Mutations in a minibinder designed against the copper chaperone PCu(A)C

The target is the copper chaperone PCu(A)C from Alphaproteobacteria.

Target sequence: MMRTLALALFTLVSVAACSQPASVEVKDVWTRATIGEAKQAAVFMTLTSPAGDRLVRASTTVAERTDLMTMETKDGQMSMSYVDGIDVPANQTVSLDPSGLHVWLAGVERPLTAGETFPLELTFEKAGDVRVEVHVVAPTASPPHASMGM

Starting binder sequence: QEEKKQREEIQKQINELKGPEYMVIMMELKKAGMEKEIEELENPRTPEEFEKALENAIKYIRENYPDSKGMKEFEEYLKEFLEDFKKAVKKQ

Folding the sequences together gives this model.
Amino acid sequence: MMRTLALALFTLVSVAACSQPASVEVKDVWTRATIGEAKQAAVFMTLTSPAGDRLVRASTTVAERTDLMTMETKDGQMSMSYVDGIDVPANQTVSLDPSGLHVWLAGVERPLTAGETFPLELTFEKAGDVRVEVHVVAPTASPPHASMGM
Amino acid sequence: QEEKKQREEIQKQINELKGPEYMVIMMELKKAGMEKEIEELENPRTPEEFEKALENAIKYIRENYPDSKGMKEFEEYLKEFLEDFKKAVKKQ
Repeated sequence: MMRTLALALFTLVSVAACSQPASVEVKDVWTRATIGEAKQAAVFMTLTSPAGDRLVRASTTVAERTDLMTMETKDGQMSMSYVDGIDVPANQTVSLDPSGLHVWLAGVERPLTAGETFPLELTFEKAGDVRVEVHVVAPTASPPHASMGM
Repeated sequence: QEEKKQREEIQKQINELKGPEYMVIMMELKKAGMEKEIEELENPRTPEEFEKALENAIKYIRENYPDSKGMKEFEEYLKEFLEDFKKAVKKQ
């Protein structure tokens, strides 16, 4: 009885002490379908990381260049600026949405069509490489912070 | 002072509605040779002037690119942007 209880207690403590490894949950990954002859796109998503992490790079075969960027106002006009990385504080939700942070794609030679998906590789400092699918939504769709990535 | 406030409201609504996608709009207008429409969009003093600038851009695309599928989609995109902008400003 006491041997079995002690073993079970150690097992429970070991499971509790073996917290999940560094991980990131990436949800609602979307971009808008190509308008005109555009060769650029912005990708949006929602990030959470229980232990905290930092997104430092993105890549995709769909684009020649990817950059992490944010929106700013310069001389009364909207513009974008590069960021070196995007912090994902522990147990906080970070939204990449049209008002701020985003993944910028340049040199997108093929038009992106509503309803398709394409792979995007995200590189995090702790979690490493995480592959996600970007959902392409209709060009006239309402801009969402919507969870469905319409 | 009042002009500054209205210019700030215009930029706020553009950012909330489009964000980085507004940069795509401006790049496409430039590629289409629409420098006049770009200048109008960049220099509105009131929300109504921005709305008119969008209407002018939409008209230009419709009249000068009637046979381009991509430009027809761009026209529809701008029409929806204009409608959304009007709604957003009126809710102020």

All structures and effects on binding described here come from computation, and none has been measured.

The first trial changes binder glycine 70 to alanine, and the modelled interaction gets stronger. Gly70, in the fifth helix, only grazes Gly36 in a target loop, whereas Ala70 rests against it. The added methyl group probably fills a small gap, and alanine also generally stabilizes a helix better than glycine. The mutation is carried forward.

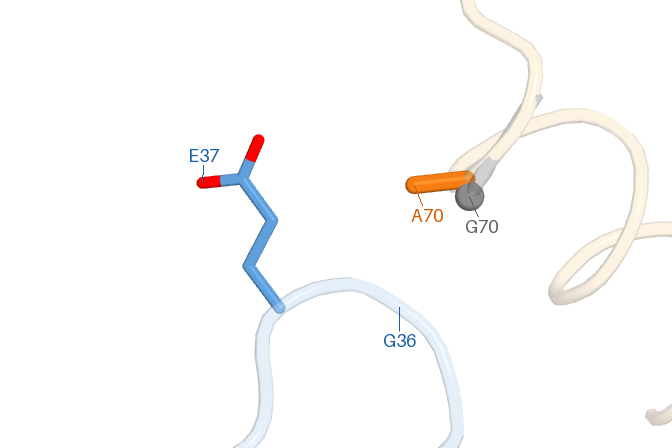
Glycine 70 to alanine beside target Gly36 and Glu37, with the old side chain in gray, the new one in orange and target residues in blue. These views use one predicted model apiece and draw its polar contacts as dashes; the description keeps to bonds found in a majority of the models.

The second trial takes binder tyrosine 77 to methionine. The modelled interaction becomes much weaker, and tyrosine stays. Tyr77, also in the fifth helix, lies against the target's Ile35 and Pro139. The variant cannot be placed on the target with confidence, so its contacts are unknown, but a flexible chain may be a poor substitute for a broad, rigid ring over these nonpolar loop residues.

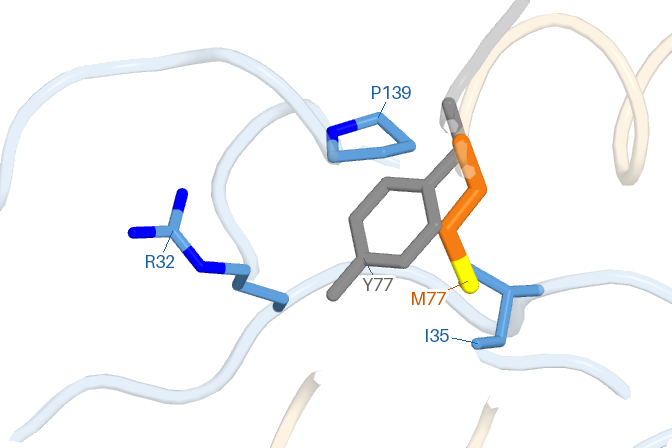
Tyrosine 77 to methionine, overlaid on the earlier design's pose, near target Arg32, Ile35 and Pro139.

Three binder mutations come together in the third trial: lysine 18 to proline, glutamate 21 to tyrosine and phenylalanine 74 to methionine. They leave the modelled interaction far weaker and are dropped. Beforehand, Lys18 in the first helix brushes target Pro98, Glu21 in the second forms a salt bridge with target Arg32, and Phe74 in the fifth leans on target Ile35. No reliable binding arrangement emerges for the variant. Proline could disturb the helix, and the other changes remove a charge pair and a ring, but their effects cannot be separated.

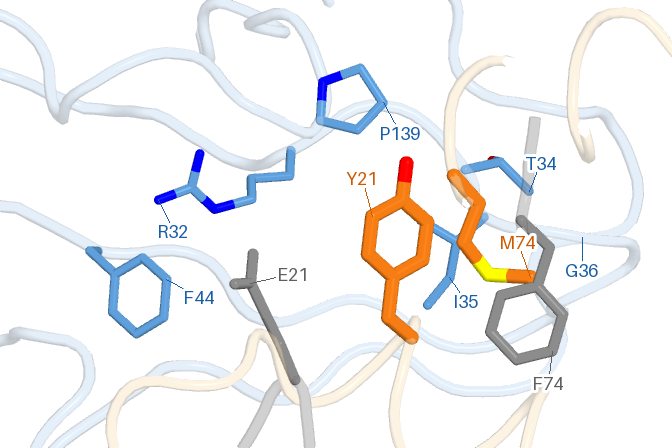
Glutamate 21 to tyrosine and phenylalanine 74 to methionine, overlaid on the earlier design's pose, near target Arg32, Ile35 and Pro139.

In the fourth trial, binder asparagine 15 goes to serine, glutamate 28 to arginine and phenylalanine 74 to glycine. A large weakening of the modelled interaction follows, and none is kept. Asn15, in the first helix, touches target Met78 and hydrogen bonds to the backbone of target Ser99. Glu28, in the second, hydrogen bonds to the target backbone at Glu37 and Ala38. The variant's position is uncertain, and the shortened side chain, the reversed charge or the loss of the ring over target Ile35 could each contribute.

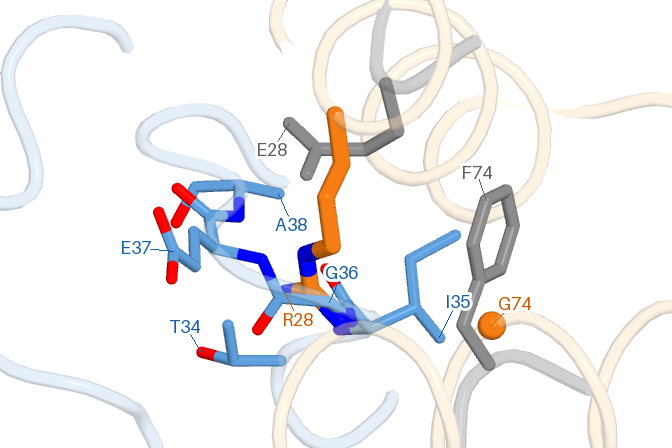
Glutamate 28 to arginine and phenylalanine 74 to glycine, overlaid on the earlier design's pose, beside the target loop from Thr34 to Ala38.

With the fifth trial, binder lysine 31 to leucine, the modelled interaction gets weaker. Lys31, in the second helix, donates a hydrogen bond to the backbone of target Glu37, which a leucine side chain cannot do. The binder settles in a different orientation, with Leu31 against the target's Arg32, Ala41, Ala42 and Trp104. The new hydrophobic residue may draw it into a less favorable arrangement. Lysine is retained.

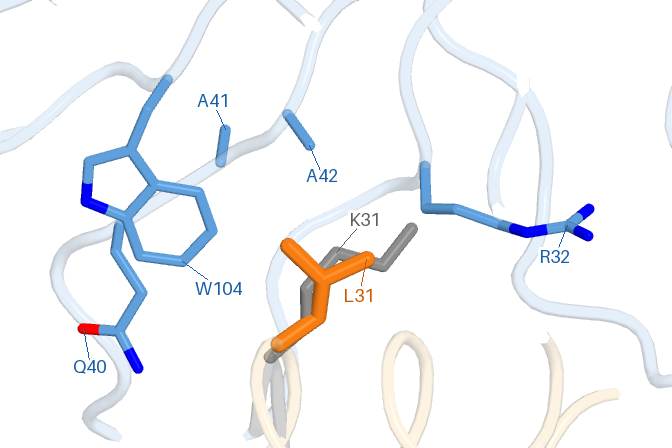
Lysine 31 to leucine, with the old binder overlaid on the new pose, near target Arg32, Ala41, Ala42 and Trp104.

The sixth trial changes binder tyrosine 22 to leucine, which weakens the modelled interaction greatly and is discarded. Tyr22, in the second helix, sits against Met78 on a target strand, while the variant has no dependable placement. Aromatic rings pair well with methionine, and the smaller leucine may lose that fit or give less support to the binder's own fold.

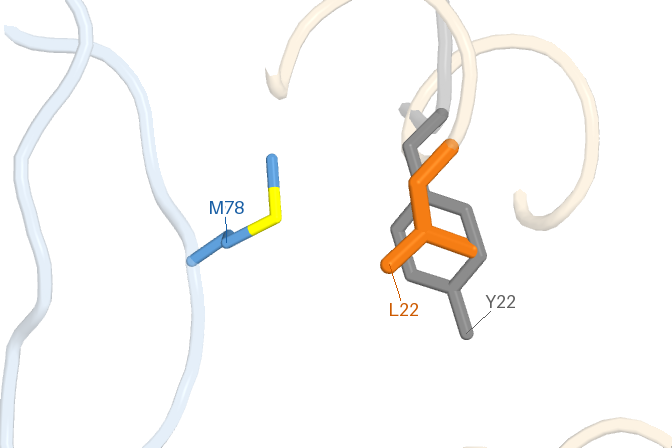
Tyrosine 22 to leucine, overlaid on the earlier design's pose, beside target Met78.

The seventh trial changes binder lysine 18 to glutamine. The modelled interaction strengthens, and this becomes the best design so far. Where Lys18 hardly reaches target Pro98, Gln18 hydrogen bonds through its backbone to target Arg32. Removing a positive charge near that arginine may ease the approach. The interface also adjusts more widely: binder Met23 meets target Ser79, and binder Ile25 and Glu73 meet target Ile35. Meanwhile binder Asn15 loses hold of target Ser99, and the salt bridge from binder Glu21 disappears.

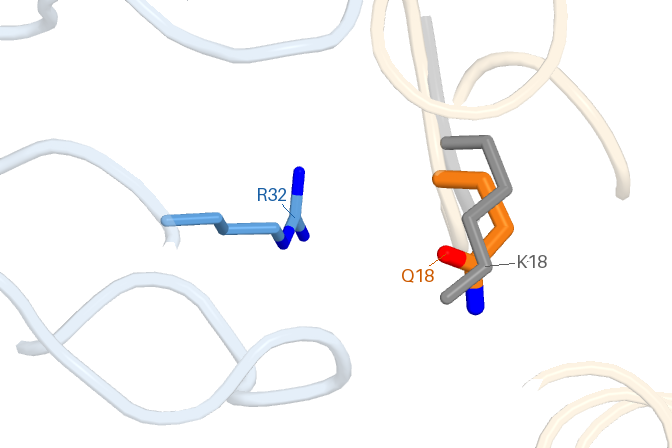
Lysine 18 to glutamine beside target Arg32.

Binder methionine 23 to phenylalanine, in the eighth trial, makes the modelled interaction much weaker and is rejected. Met23, in the second helix, nestles against the target's Met78 and Ser79. The variant's placement is too uncertain to interpret, though a rigid ring may not fit a space to which methionine can adapt.

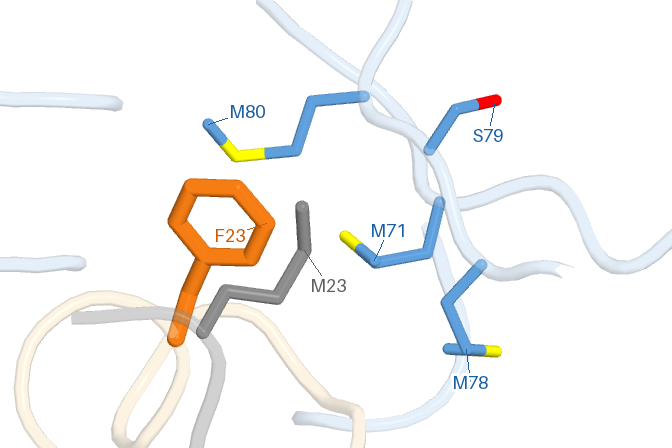
Methionine 23 to phenylalanine among target Met71, Met78, Ser79 and Met80.

The ninth trial replaces binder glutamate 21 with phenylalanine. The modelled interaction weakens sharply, so glutamate remains. Even without its salt bridge, Glu21 lies along target Arg32, and with phenylalanine there is no convincing model of the complex. A bulky nonpolar ring seems ill suited to this polar spot.

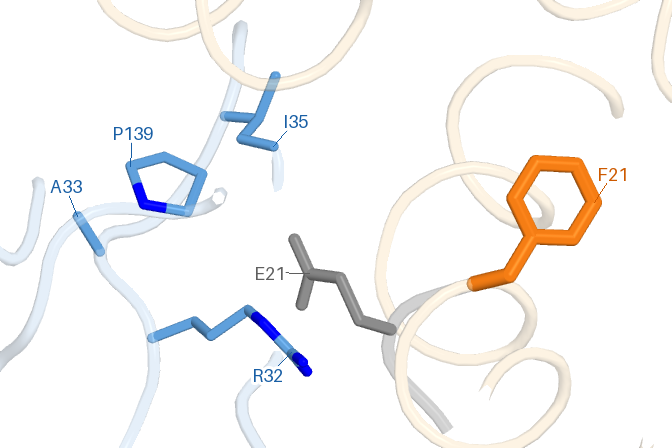
Glutamate 21 to phenylalanine near target Arg32, Ala33, Ile35 and Pro139.

The tenth trial changes binder glutamate 21 to glutamine, giving a stronger modelled interaction and a new best design so far. Gln21 lies along target Arg32 just as Glu21 does. Elsewhere, binder Asn15 regains target Ser99, while binder Gln11 and Glu73 slip off target Met78 and Ile35, respectively. These contacts do not clearly explain the gain. Taken with the phenylalanine result, it suggests that the position suits a slender polar side chain and needs no negative charge.

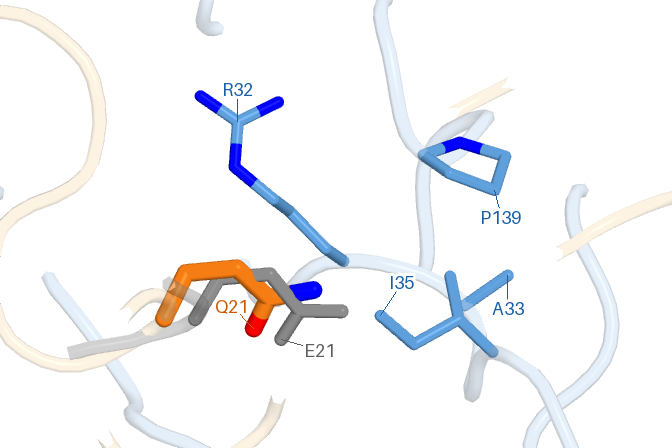
Glutamate 21 to glutamine near target Arg32, Ala33, Ile35 and Pro139.

The eleventh trial combines binder asparagine 15 to methionine, arginine 62 to lysine and tyrosine 65 to lysine. The modelled interaction gets stronger, and all three are carried forward. In the preceding best design, Asn15 touches the target's Met71, Met78 and Ser99 and hydrogen bonds to the Ser99 backbone. Met15 gives up that bond but keeps the same neighbors, and binder Gln11 gains a hydrogen bond to target Gln77. Binder positions 62, in the fourth helix, and 65, in a loop, make no lasting target contact before or after. A nonpolar chain plausibly suits the two target methionines, but the gain cannot be assigned to Met15 alone.

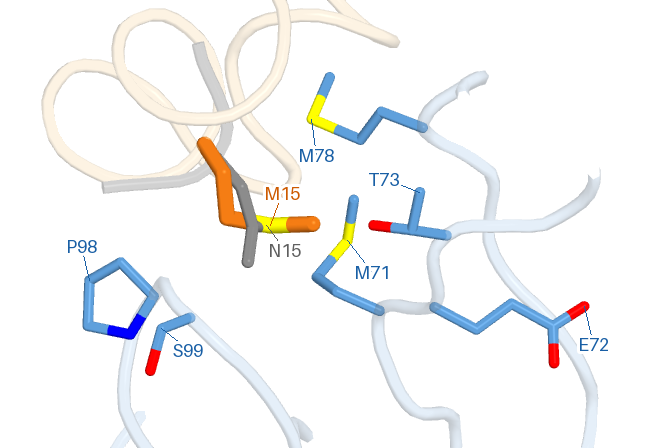
Asparagine 15 to methionine near target Met71, Met78, Pro98 and Ser99.

For the twelfth trial, binder glutamine 18 becomes isoleucine, glutamine 21 becomes phenylalanine and valine 24 becomes asparagine. The modelled interaction is much weaker, and the set is dropped. Binder position 18 only skims target Pro98 in either form. Phe21 keeps target Arg32 and also reaches Ala41, Ala42 and Phe44. Val24, in the second helix, rests on target Ile35 and Trp104, but Asn24 leaves both for Ala38 and a hydrogen bond to the Gln40 backbone. Binder Gln11 also loses hydrogen bonds to target Gln77 and Met78, and binder Phe74 parts from target Gly36. The new contacts evidently fail to compensate, though no single mutation can be blamed.

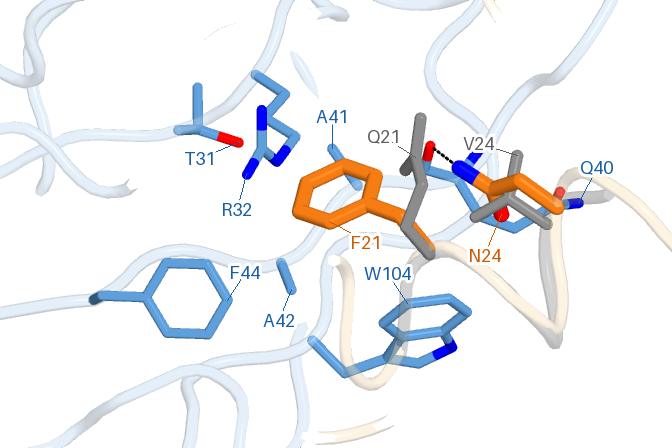
Glutamine 21 to phenylalanine and valine 24 to asparagine near target Arg32, Gln40, Phe44 and Trp104.

The thirteenth trial changes only binder valine 24 to glutamine. Here the modelled interaction gets far weaker, and valine stays. Gln24 keeps target Ile35, adds Ala38 and hydrogen bonds to the Gln40 backbone, but like Asn24 it leaves Trp104. Binder Gln11 again loses its bond to target Gln77. Compact nonpolar contact with the tryptophan appears to be worth more than the new hydrogen bond.

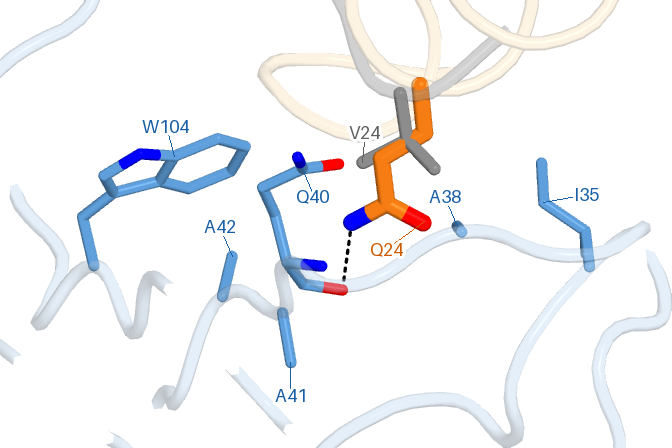
Valine 24 to glutamine near target Ile35, Ala38, Gln40 and Trp104.

In the fourteenth trial, binder isoleucine 14 to valine leaves the modelled interaction essentially unchanged. Either residue, in the first helix, touches target Met78, so the extra carbon of isoleucine seems to matter little. Binder Gln11 loses its hydrogen bonds to target Gln77 and the Met78 backbone at no apparent cost. The best design so far keeps Ile14.

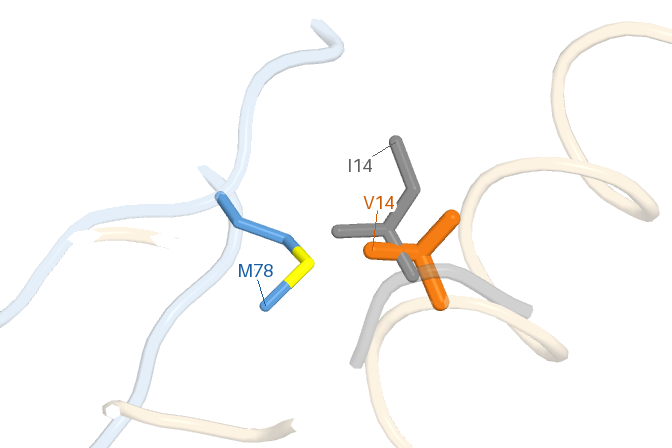
Isoleucine 14 to valine beside target Met78.

The fifteenth trial changes binder phenylalanine 74 to tyrosine, and the result is a stronger modelled interaction. The ring still covers the target's Ile35 and Gly36, and the added hydroxyl can account for a new hydrogen bond to the Glu37 backbone. The binder's Leu17 backbone now bonds to target Arg32, its Gln21 bonds to the target's Ala33 backbone, and its Pro20 reaches target Met80, while its Gln11 lets go of target Gln77 and the Met78 backbone. The likely advantage is a polar bond gained without sacrificing nonpolar contact. The mutation is kept.

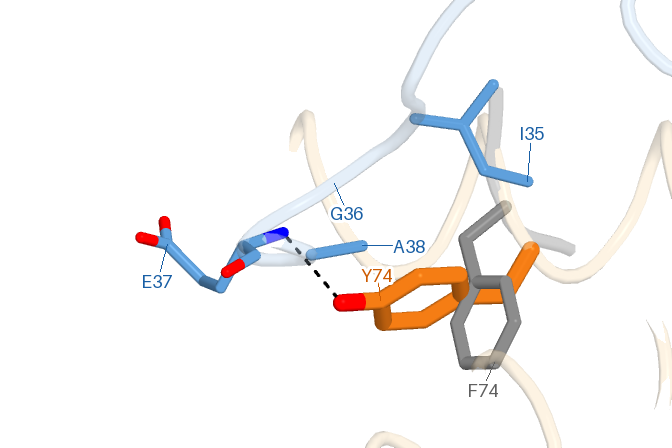
Phenylalanine 74 to tyrosine beside target Ile35, Gly36, Glu37 and Ala38.

This design is the best overall, with a confidently predicted interface and a much stronger modelled interaction than the starting binder. It carries Met15, Gln18, Gln21, Lys62, Lys65, Ala70 and Tyr74.

Final binder sequence: QEEKKQREEIQKQIMELQGPQYMVIMMELKKAGMEKEIEELENPRTPEEFEKALENAIKYIKENKPDSKAMKEYEEYLKEFLEDFKKAVKKQ

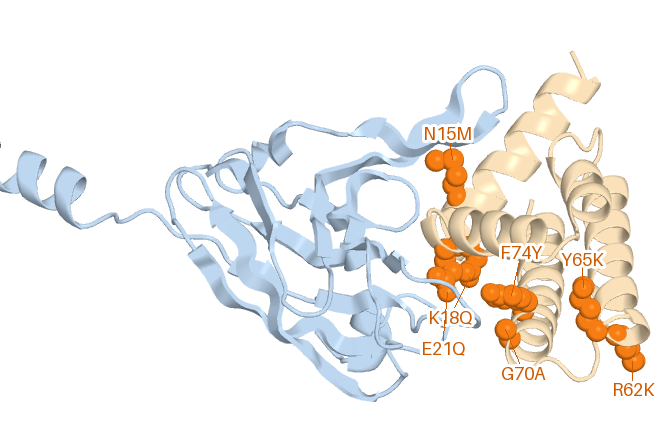
The final complex, with the target in pale blue, the binder in pale orange and side chains that differ from the start as orange spheres.

The predictions favor a binder that covers the target's nonpolar strand surface with closely fitting side chains. Binder Pro20, never varied, sits centrally against the target's Ala42, Phe44, Met71, Met80, Pro98, His102 and Trp104. Next to it, a small hydrophobic residue at binder position 24 suits target Trp104. Around target Met78, the favored binder residues are tyrosine at 22, flexible methionine at 23, isoleucine or valine at 14, and possibly methionine at 15. Near target Arg32, neutral glutamines are preferred at binder positions 18 and 21. The target loop from Ile35 to Glu37 is best met by alanine at binder position 70 and tyrosines at 74 and 77.

The same predictions argue against phenylalanine at binder positions 21 and 23, polar amides at 24, leucine at 31, and exchanging the rings at 22 and 77 for aliphatic chains. An added hydrogen bond appears to help when the nonpolar contact around it is preserved, and to be a poor trade when that contact is lost.